# Reshaping a nanobody against a DNA binding protein

A lone tryptophan, the only one in the target, lay in a loop at the site studied here, among helices and other loops rich in hydrophobic residues. The target was a DNA binding protein, possibly just one domain of it, and the binder was a nanobody. No experiments entered this work: every structure and every effect on binding was a computational prediction.

Target sequence: MLEEKEYKAFMALAKSIRAGQDIRKEYGNDYRIENMVVFAGALHTAYIELYNNWPSVKEVYASLYKLQRHGLVNVNKRGRYRSASFGLSQKGIEYIKSLKGAK

Starting nanobody: QVKLEESGGGSVQAGGSLRLSCAASGHTYGILFMGWFRQVPGKEREGVARIRVRDGKTWYADSVRDRFTISQDNAKNTVYLQMNSLKLEDTAIYYCTLLGADLRGGYWAYDVWGQGTQVTVSS

We numbered each chain sequentially, without an antibody scheme. At the start, the binder's W108, in CDR3, nestled among target S16, A19, G20, I23, M36, V38 and A42, while the preceding backbone hydrogen-bonded to target R24 and V37. CDR1 and CDR2 met the target helix bearing T45, I48 and E49, and reached that tryptophan, W54.

In each round, a script made replacements in the best binder so far, which we called the reference.

## Round 1: R50K/G106P

R50K/G106P was predicted to improve binding greatly and became the reference. In CDR2, lysine kept arginine's hydrogen bond to target T45 and its contact with W54, and also packed against T45. In CDR3, proline gave up glycine's backbone hydrogen bond to target V37 and only grazed the surface. Proline restricts the backbone, so it may have steadied the loop, but this round could not divide the credit.

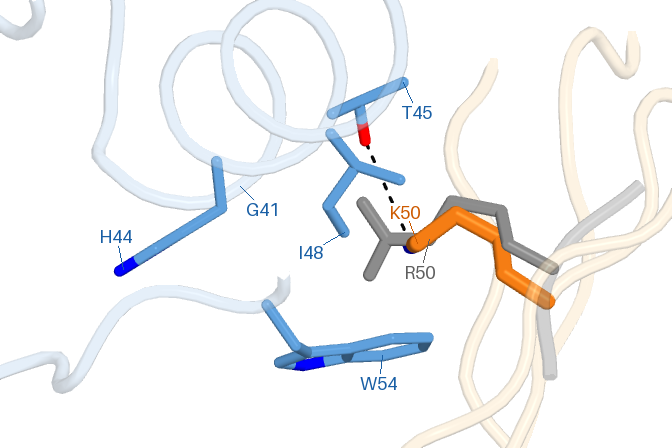
R50K near target T45, I48 and W54, with the old side chain in gray, the new one in orange and target residues in blue. Throughout, dashed lines are the polar contacts of just the one model drawn; the text counts only contacts that most of the models share.

## Round 2: F33M/Y107L

With F33M/Y107L, the modelled interface deteriorated. In CDR1, methionine still touched target T45 but lost phenylalanine's contact with E49. Leucine lay against target V37, V38 and F39, giving up tyrosine's hydrogen bond to R78 and contact with S85. Either loss could have mattered.

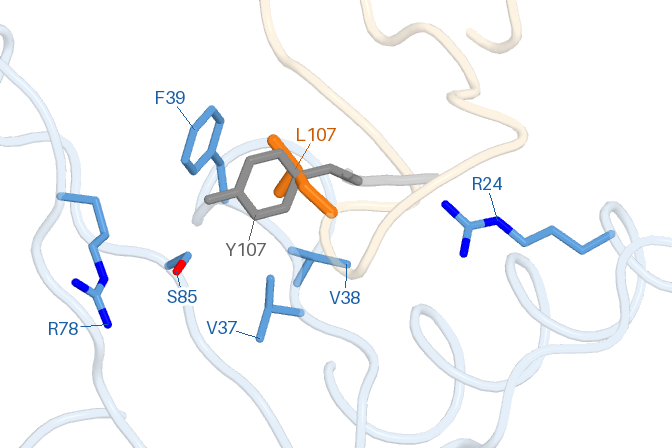
Y107L near target V37, V38, F39 and R78.

## Round 3: Y107S/W108D

Y107S/W108D left predicted binding about the same, and the reference stayed. Serine kept contact with target V37 and bonded to R24 through its backbone. Aspartate abandoned tryptophan's hydrophobic niche, forming a salt bridge with target R24 and a hydrogen bond to the F39 backbone. The binder's K50 also gained bonds to target G41 and H44, so polar contacts may have compensated for lost packing.

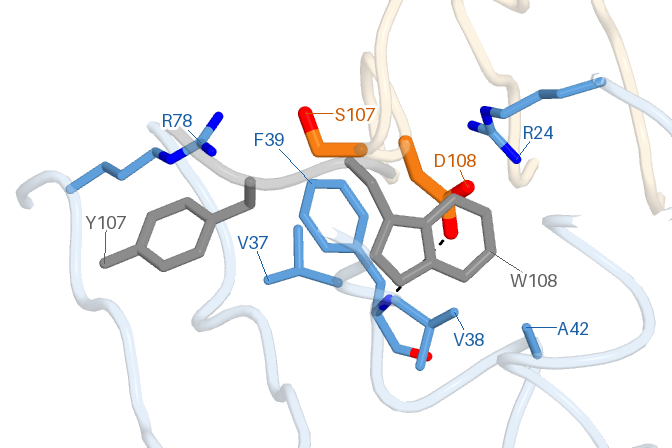
Y107S/W108D near target R24, V37 and F39, with the old binder laid onto the new pose.

## Round 4: R52G/W59S

R52G/W59S was predicted to impair binding severely. These CDR2 residues had supplied a salt bridge to target E49 and aromatic packing against I48 and E49. The variant had no reliable pose, perhaps because shrinking both removed too much of the grip on this helix.

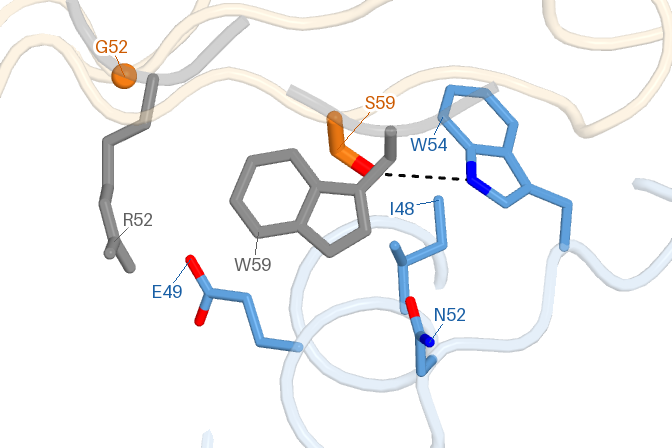
R52G/W59S near target I48, E49 and W54.

## Round 5: F33W/L103W

After F33W/L103W, the modelled interface deteriorated sharply. The binder's F33 had rested on target T45 and E49, and its L103, in CDR3, on target Y27. Tryptophan may have been too bulky at either position, but without a dependable model of the complex we could not tell.

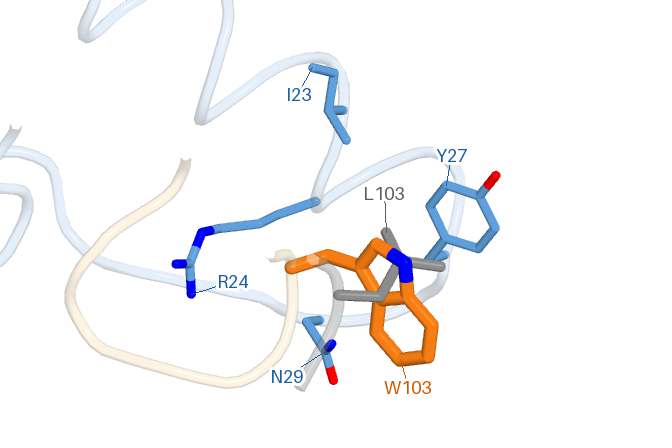
L103W near target I23, R24, Y27 and N29.

## Round 6: L99V/G105D

For L99V/G105D, the prediction was a large impairment of binding, with no convincing placement of the binder. In CDR3, L99 had packed against target A42 and T45, and the G105 backbone had bonded to target R24. Valine has less reach than leucine, and aspartate less backbone freedom than glycine; either might have unsettled the loop.

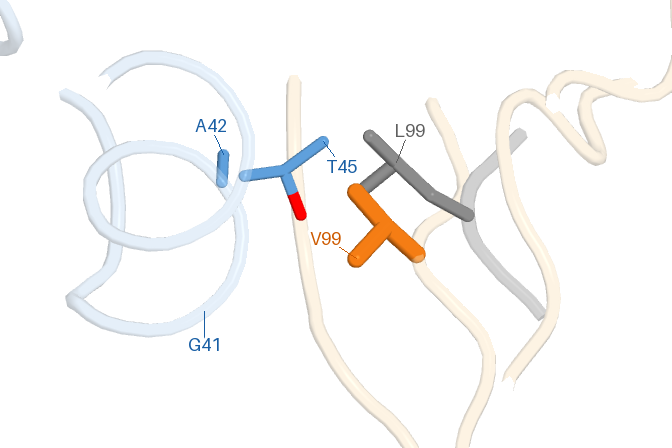
L99V near target G41, A42 and T45.

## Round 7: L103M/Y107F

The modelled interface was essentially unchanged by L103M/Y107F, which was not kept. Methionine preserved leucine's contacts with target Y27 and N29 and added I23. Phenylalanine stayed against target V37 and F39 but lacked the hydroxyl that had bonded to R78, suggesting that this bond was dispensable.

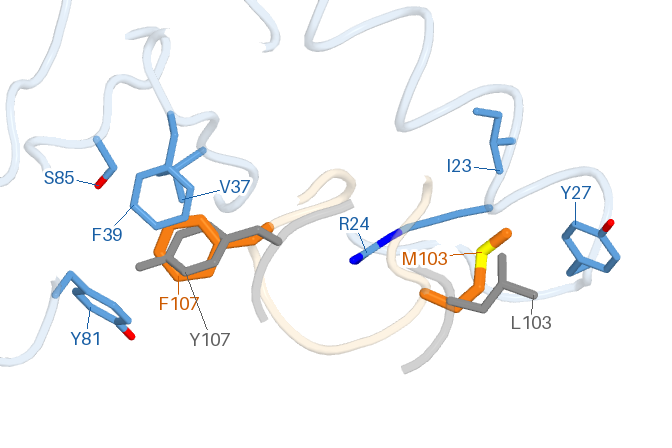
L103M/Y107F near target I23, Y27, V37 and F39.

## Round 8: P106G/A109S

P106G/A109S was predicted to impair binding. Both CDR3 positions only brushed the target before and after, and the binder's W108 lost contact with target A19. Restoring glycine may have loosened the loop, consistent with round 1, although the accompanying serine left that uncertain.

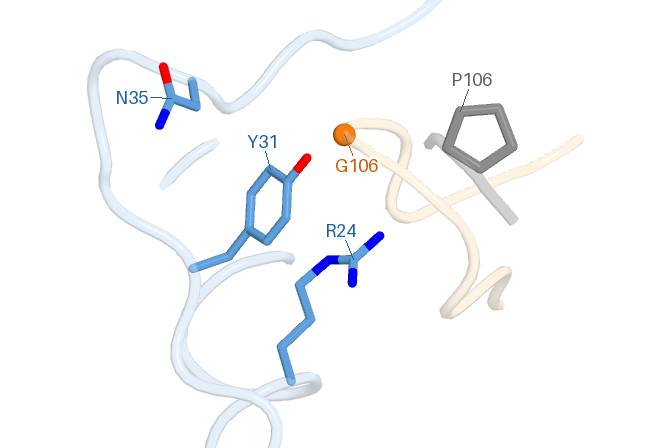
P106G near target R24, Y31 and N35.

## Round 9: K50R/L103D

K50R/L103D made the modelled interface deteriorate. Arginine reproduced lysine's contacts with target T45 and W54. Aspartate remained against target Y27, but the backbone bond to N29 disappeared. A carboxylate was plausibly a poorer partner than leucine for that aromatic ring, though the arginine may also have contributed.

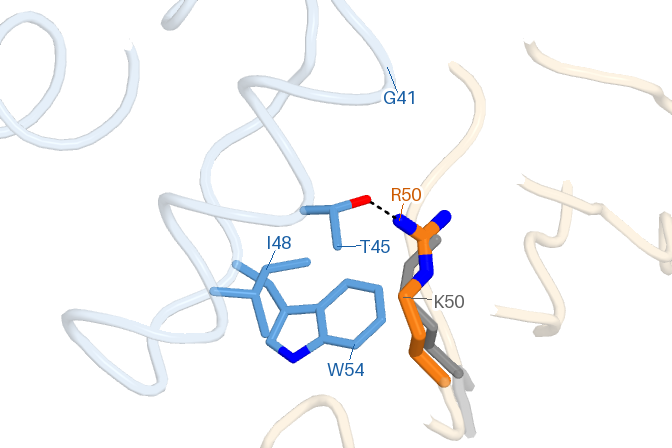
K50R near target T45, I48 and W54.

## Round 10: G105W/W108N

G105W/W108N was predicted to impair binding greatly, and no trustworthy pose emerged. It put a bulky ring where the binder's backbone had met target R24, and a small amide where tryptophan had filled the niche around target G20 and V38. Since round 3 had tolerated losing W108, that loss alone was an incomplete explanation.

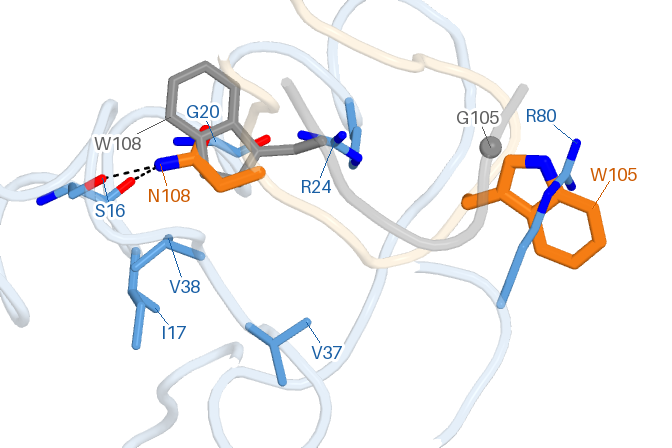
G105W/W108N near target S16, G20, R24 and V38.

## Round 11: R52Y/Y107L

With R52Y/Y107L, predicted binding held roughly level, so the reference stood. Tyrosine lost arginine's salt bridge to target E49 and found no lasting partner, while leucine again covered target V37, V38 and F39. Compensation may have come from elsewhere: the binder's R54 paired with target E26, and its Y60 and A61 engaged target W54.

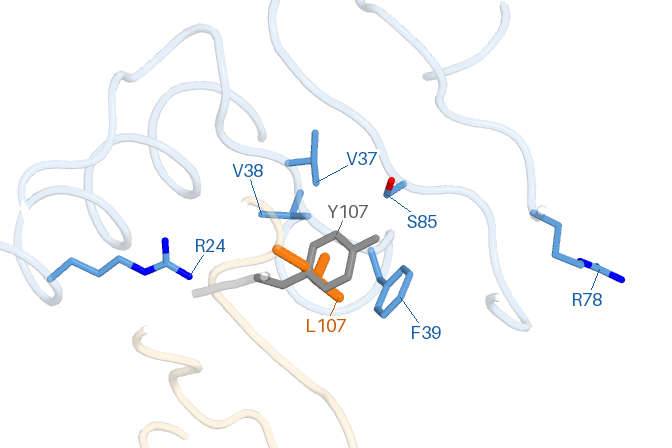
Y107L near target V37, V38, F39 and R78.

## Round 12: R52S/D111Q

The modelled interface deteriorated with R52S/D111Q. Serine lost the salt bridge to target E49. In CDR3, where aspartate had skimmed target G41, glutamine bonded to target Y81 through its backbone. New salt bridges formed elsewhere, and round 11 had tolerated losing the E49 pairing, so the contacts did not settle the cause.

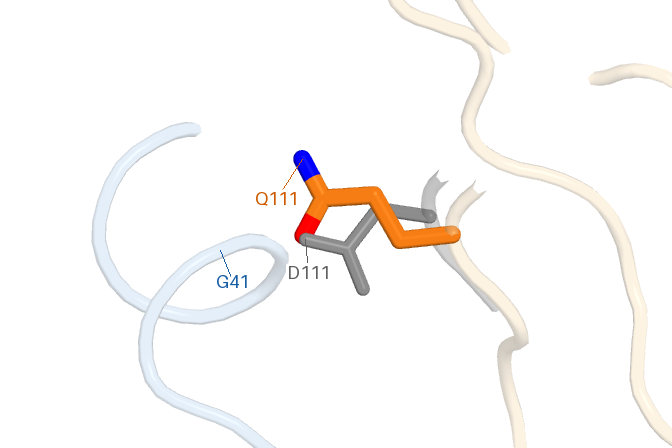
D111Q near target G41.

## Round 13: W59V/L103I

W59V/L103I was predicted to impair binding. Valine touched target I48 and W54 but lost tryptophan's contact with E49. Isoleucine kept leucine's contacts with target Y27 and N29 and added R24. Losing the broad ring at binder position 59 seemed the likelier cost, though it was not tested alone.

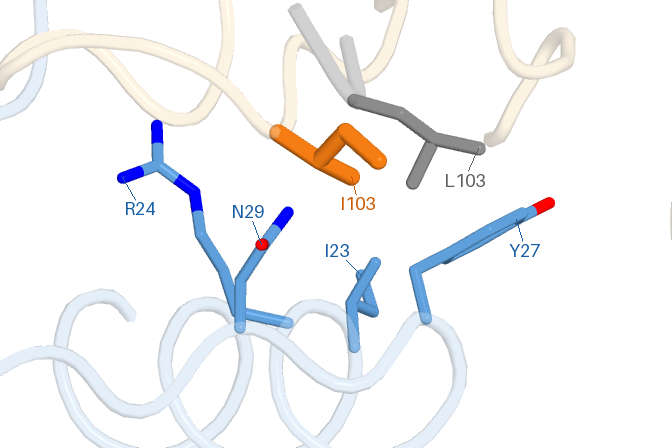
L103I near target R24, Y27 and N29.

## Round 14: F33R/K50I

F33R/K50I made little difference to the modelled interface and was not carried forward. Isoleucine surrendered lysine's hydrogen bond to target T45 and packed against I48 and W54. Arginine lost phenylalanine's contact with target E49 but supplied its own bond to T45. The threonine hydroxyl may simply have changed partners.

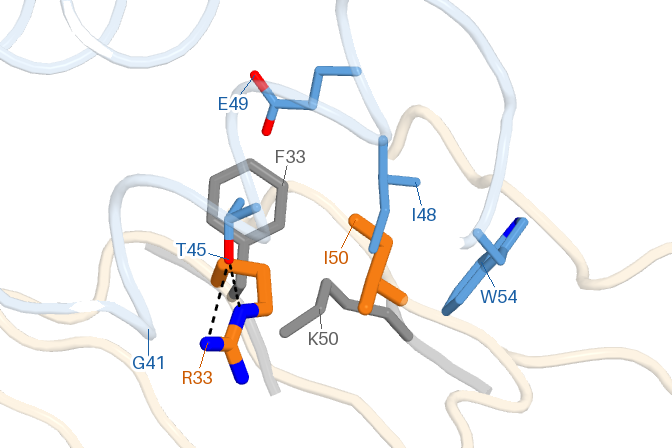
F33R/K50I near target T45, I48, E49 and W54.

## Round 15: Y107V/Y110T

Y107V/Y110T was predicted to improve binding, giving a new reference. Valine retained target V37 and F39, exchanged R78 and S85 for Y81, and bonded to R24 through its backbone. Further along CDR3, threonine packed against target F39, where tyrosine had made no consistent contact. Together, the compact side chains may have fitted better around that phenylalanine.

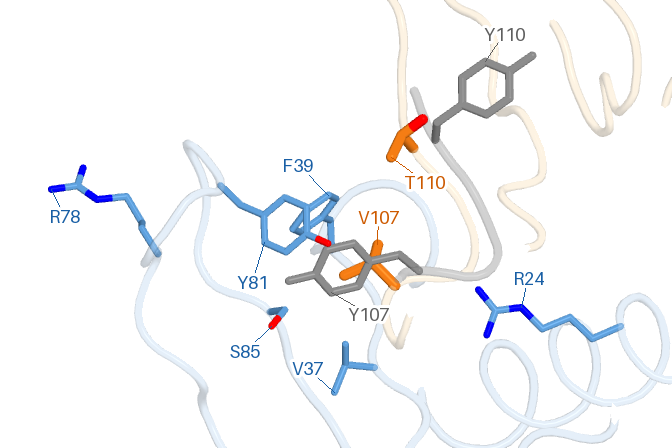
Y107V/Y110T near target R24, V37, F39 and Y81.

## Round 16: W59H/L99I

Under W59H/L99I, the modelled interface deteriorated. Histidine kept tryptophan's contacts with target I48 and E49 and added W54, although with a smaller, more polar ring. Isoleucine held target A42 but traded T45 for G41, and the binder's T110 lost target F39. A poorer fit at either replaced position was plausible.

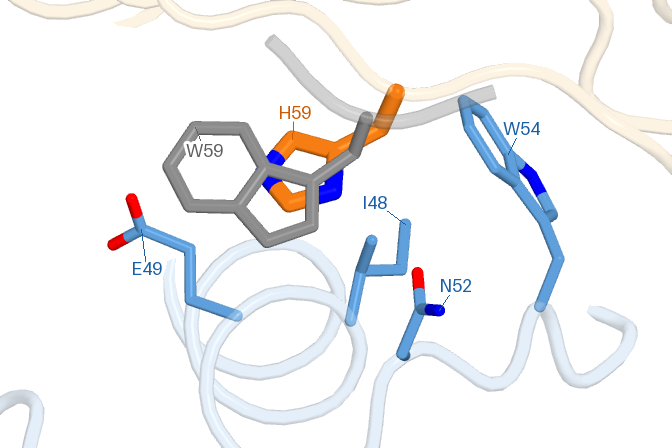
W59H near target I48, E49 and W54.

## Round 17: Y29S/D102R

Y29S/D102R was predicted to improve binding and took over as the reference. In CDR1, neither tyrosine nor serine held a stable target contact. In CDR3, arginine kept aspartate's backbone bond to target R24, despite the reversed charge. The binder's G105 gained a backbone bond to target Y31, and its D111 lost contact with target G41. These small shifts did not clearly explain the gain.

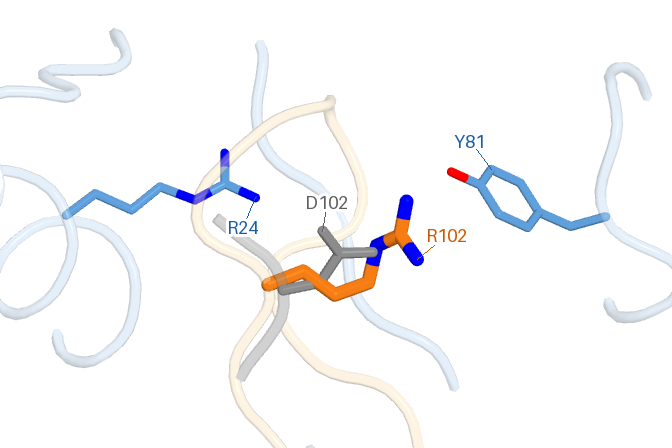
D102R near target R24 and Y81.

## Round 18: F33L/W108Q

A large deterioration of the modelled interface followed F33L/W108Q, leaving the binding pose unresolved. The binder's F33 had covered target T45 and E49, while its W108 had filled the niche and hydrogen-bonded to target S16. Removing aromatic packing from both regions at once may have been too much.

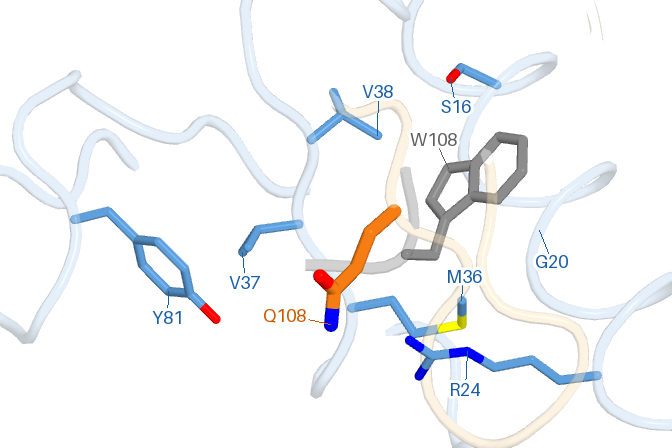
W108Q near target S16, G20, M36 and V38, with the variant laid onto the earlier design's pose.

## Round 19: R102M/L103T

R102M/L103T was predicted to impair binding substantially. Methionine lost arginine's backbone bond to target R24 and settled against I23 and Y27. Threonine kept a backbone bond to target R24 but lost leucine's contacts with Y27 and N29. The exchange suggested that this stretch of CDR3 had shifted into a less favorable arrangement.

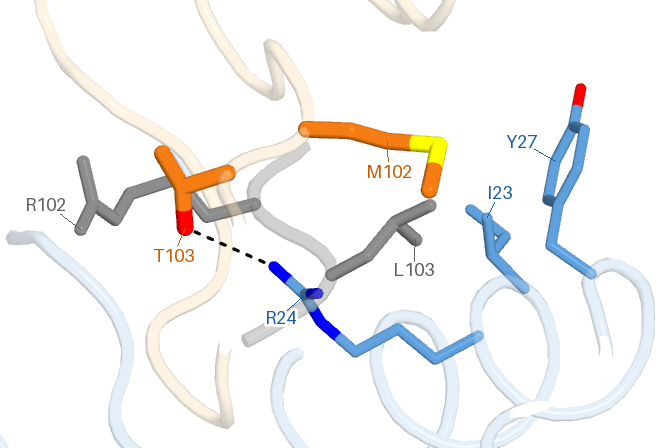
R102M/L103T near target I23, R24 and Y27, with the old binder laid onto the new pose.

## The resulting design

The best design came from round 17 and carried Y29S/R50K/D102R/G106P/Y107V/Y110T. It was predicted to bind far better than the starting nanobody, although confidence in its interface was only moderate.

Final nanobody: QVKLEESGGGSVQAGGSLRLSCAASGHTSGILFMGWFRQVPGKEREGVAKIRVRDGKTWYADSVRDRFTISQDNAKNTVYLQMNSLKLEDTAIYYCTLLGARLRGPVWATDVWGQGTQVTVSS

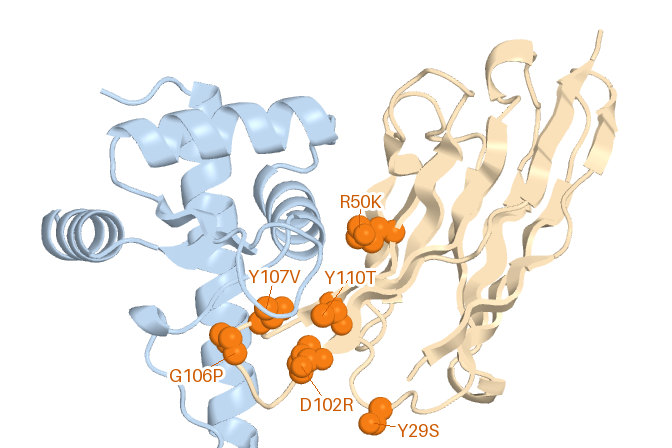
The whole final complex, with the target in pale blue, the binder in pale orange and side chains that differ from the start as orange spheres.

## What this target wanted

Because replacements came in pairs, each single-position preference remained an inference.

In CDR3, the predictions favored backbone hydrogen bonds to target R24, N29, Y31 and V37, in a loop carrying R102, G105 and P106. They favored leucine at binder position 99 against target A42 and T45, leucine or methionine at 103 against target Y27, and compact V107 and T110 around target F39. The binder's W108 filled the niche between target S16, I23 and V38; only aspartate, paired with target R24 and accompanied by Y107S, matched it.

Around the target's T45, I48, E49 and W54, the predictions favored the binder's F33 and W59 for packing, with K50 as a hydrogen-bond partner for T45, although F33R/K50I did about as well. The salt bridge from binder R52 to target E49 was retained but was not always needed.

The predictions argued against designs with smaller residues at binder position 59, beta-branched ones at 99, replacements of G105, short polar residues at 103, or neutral amides at 108.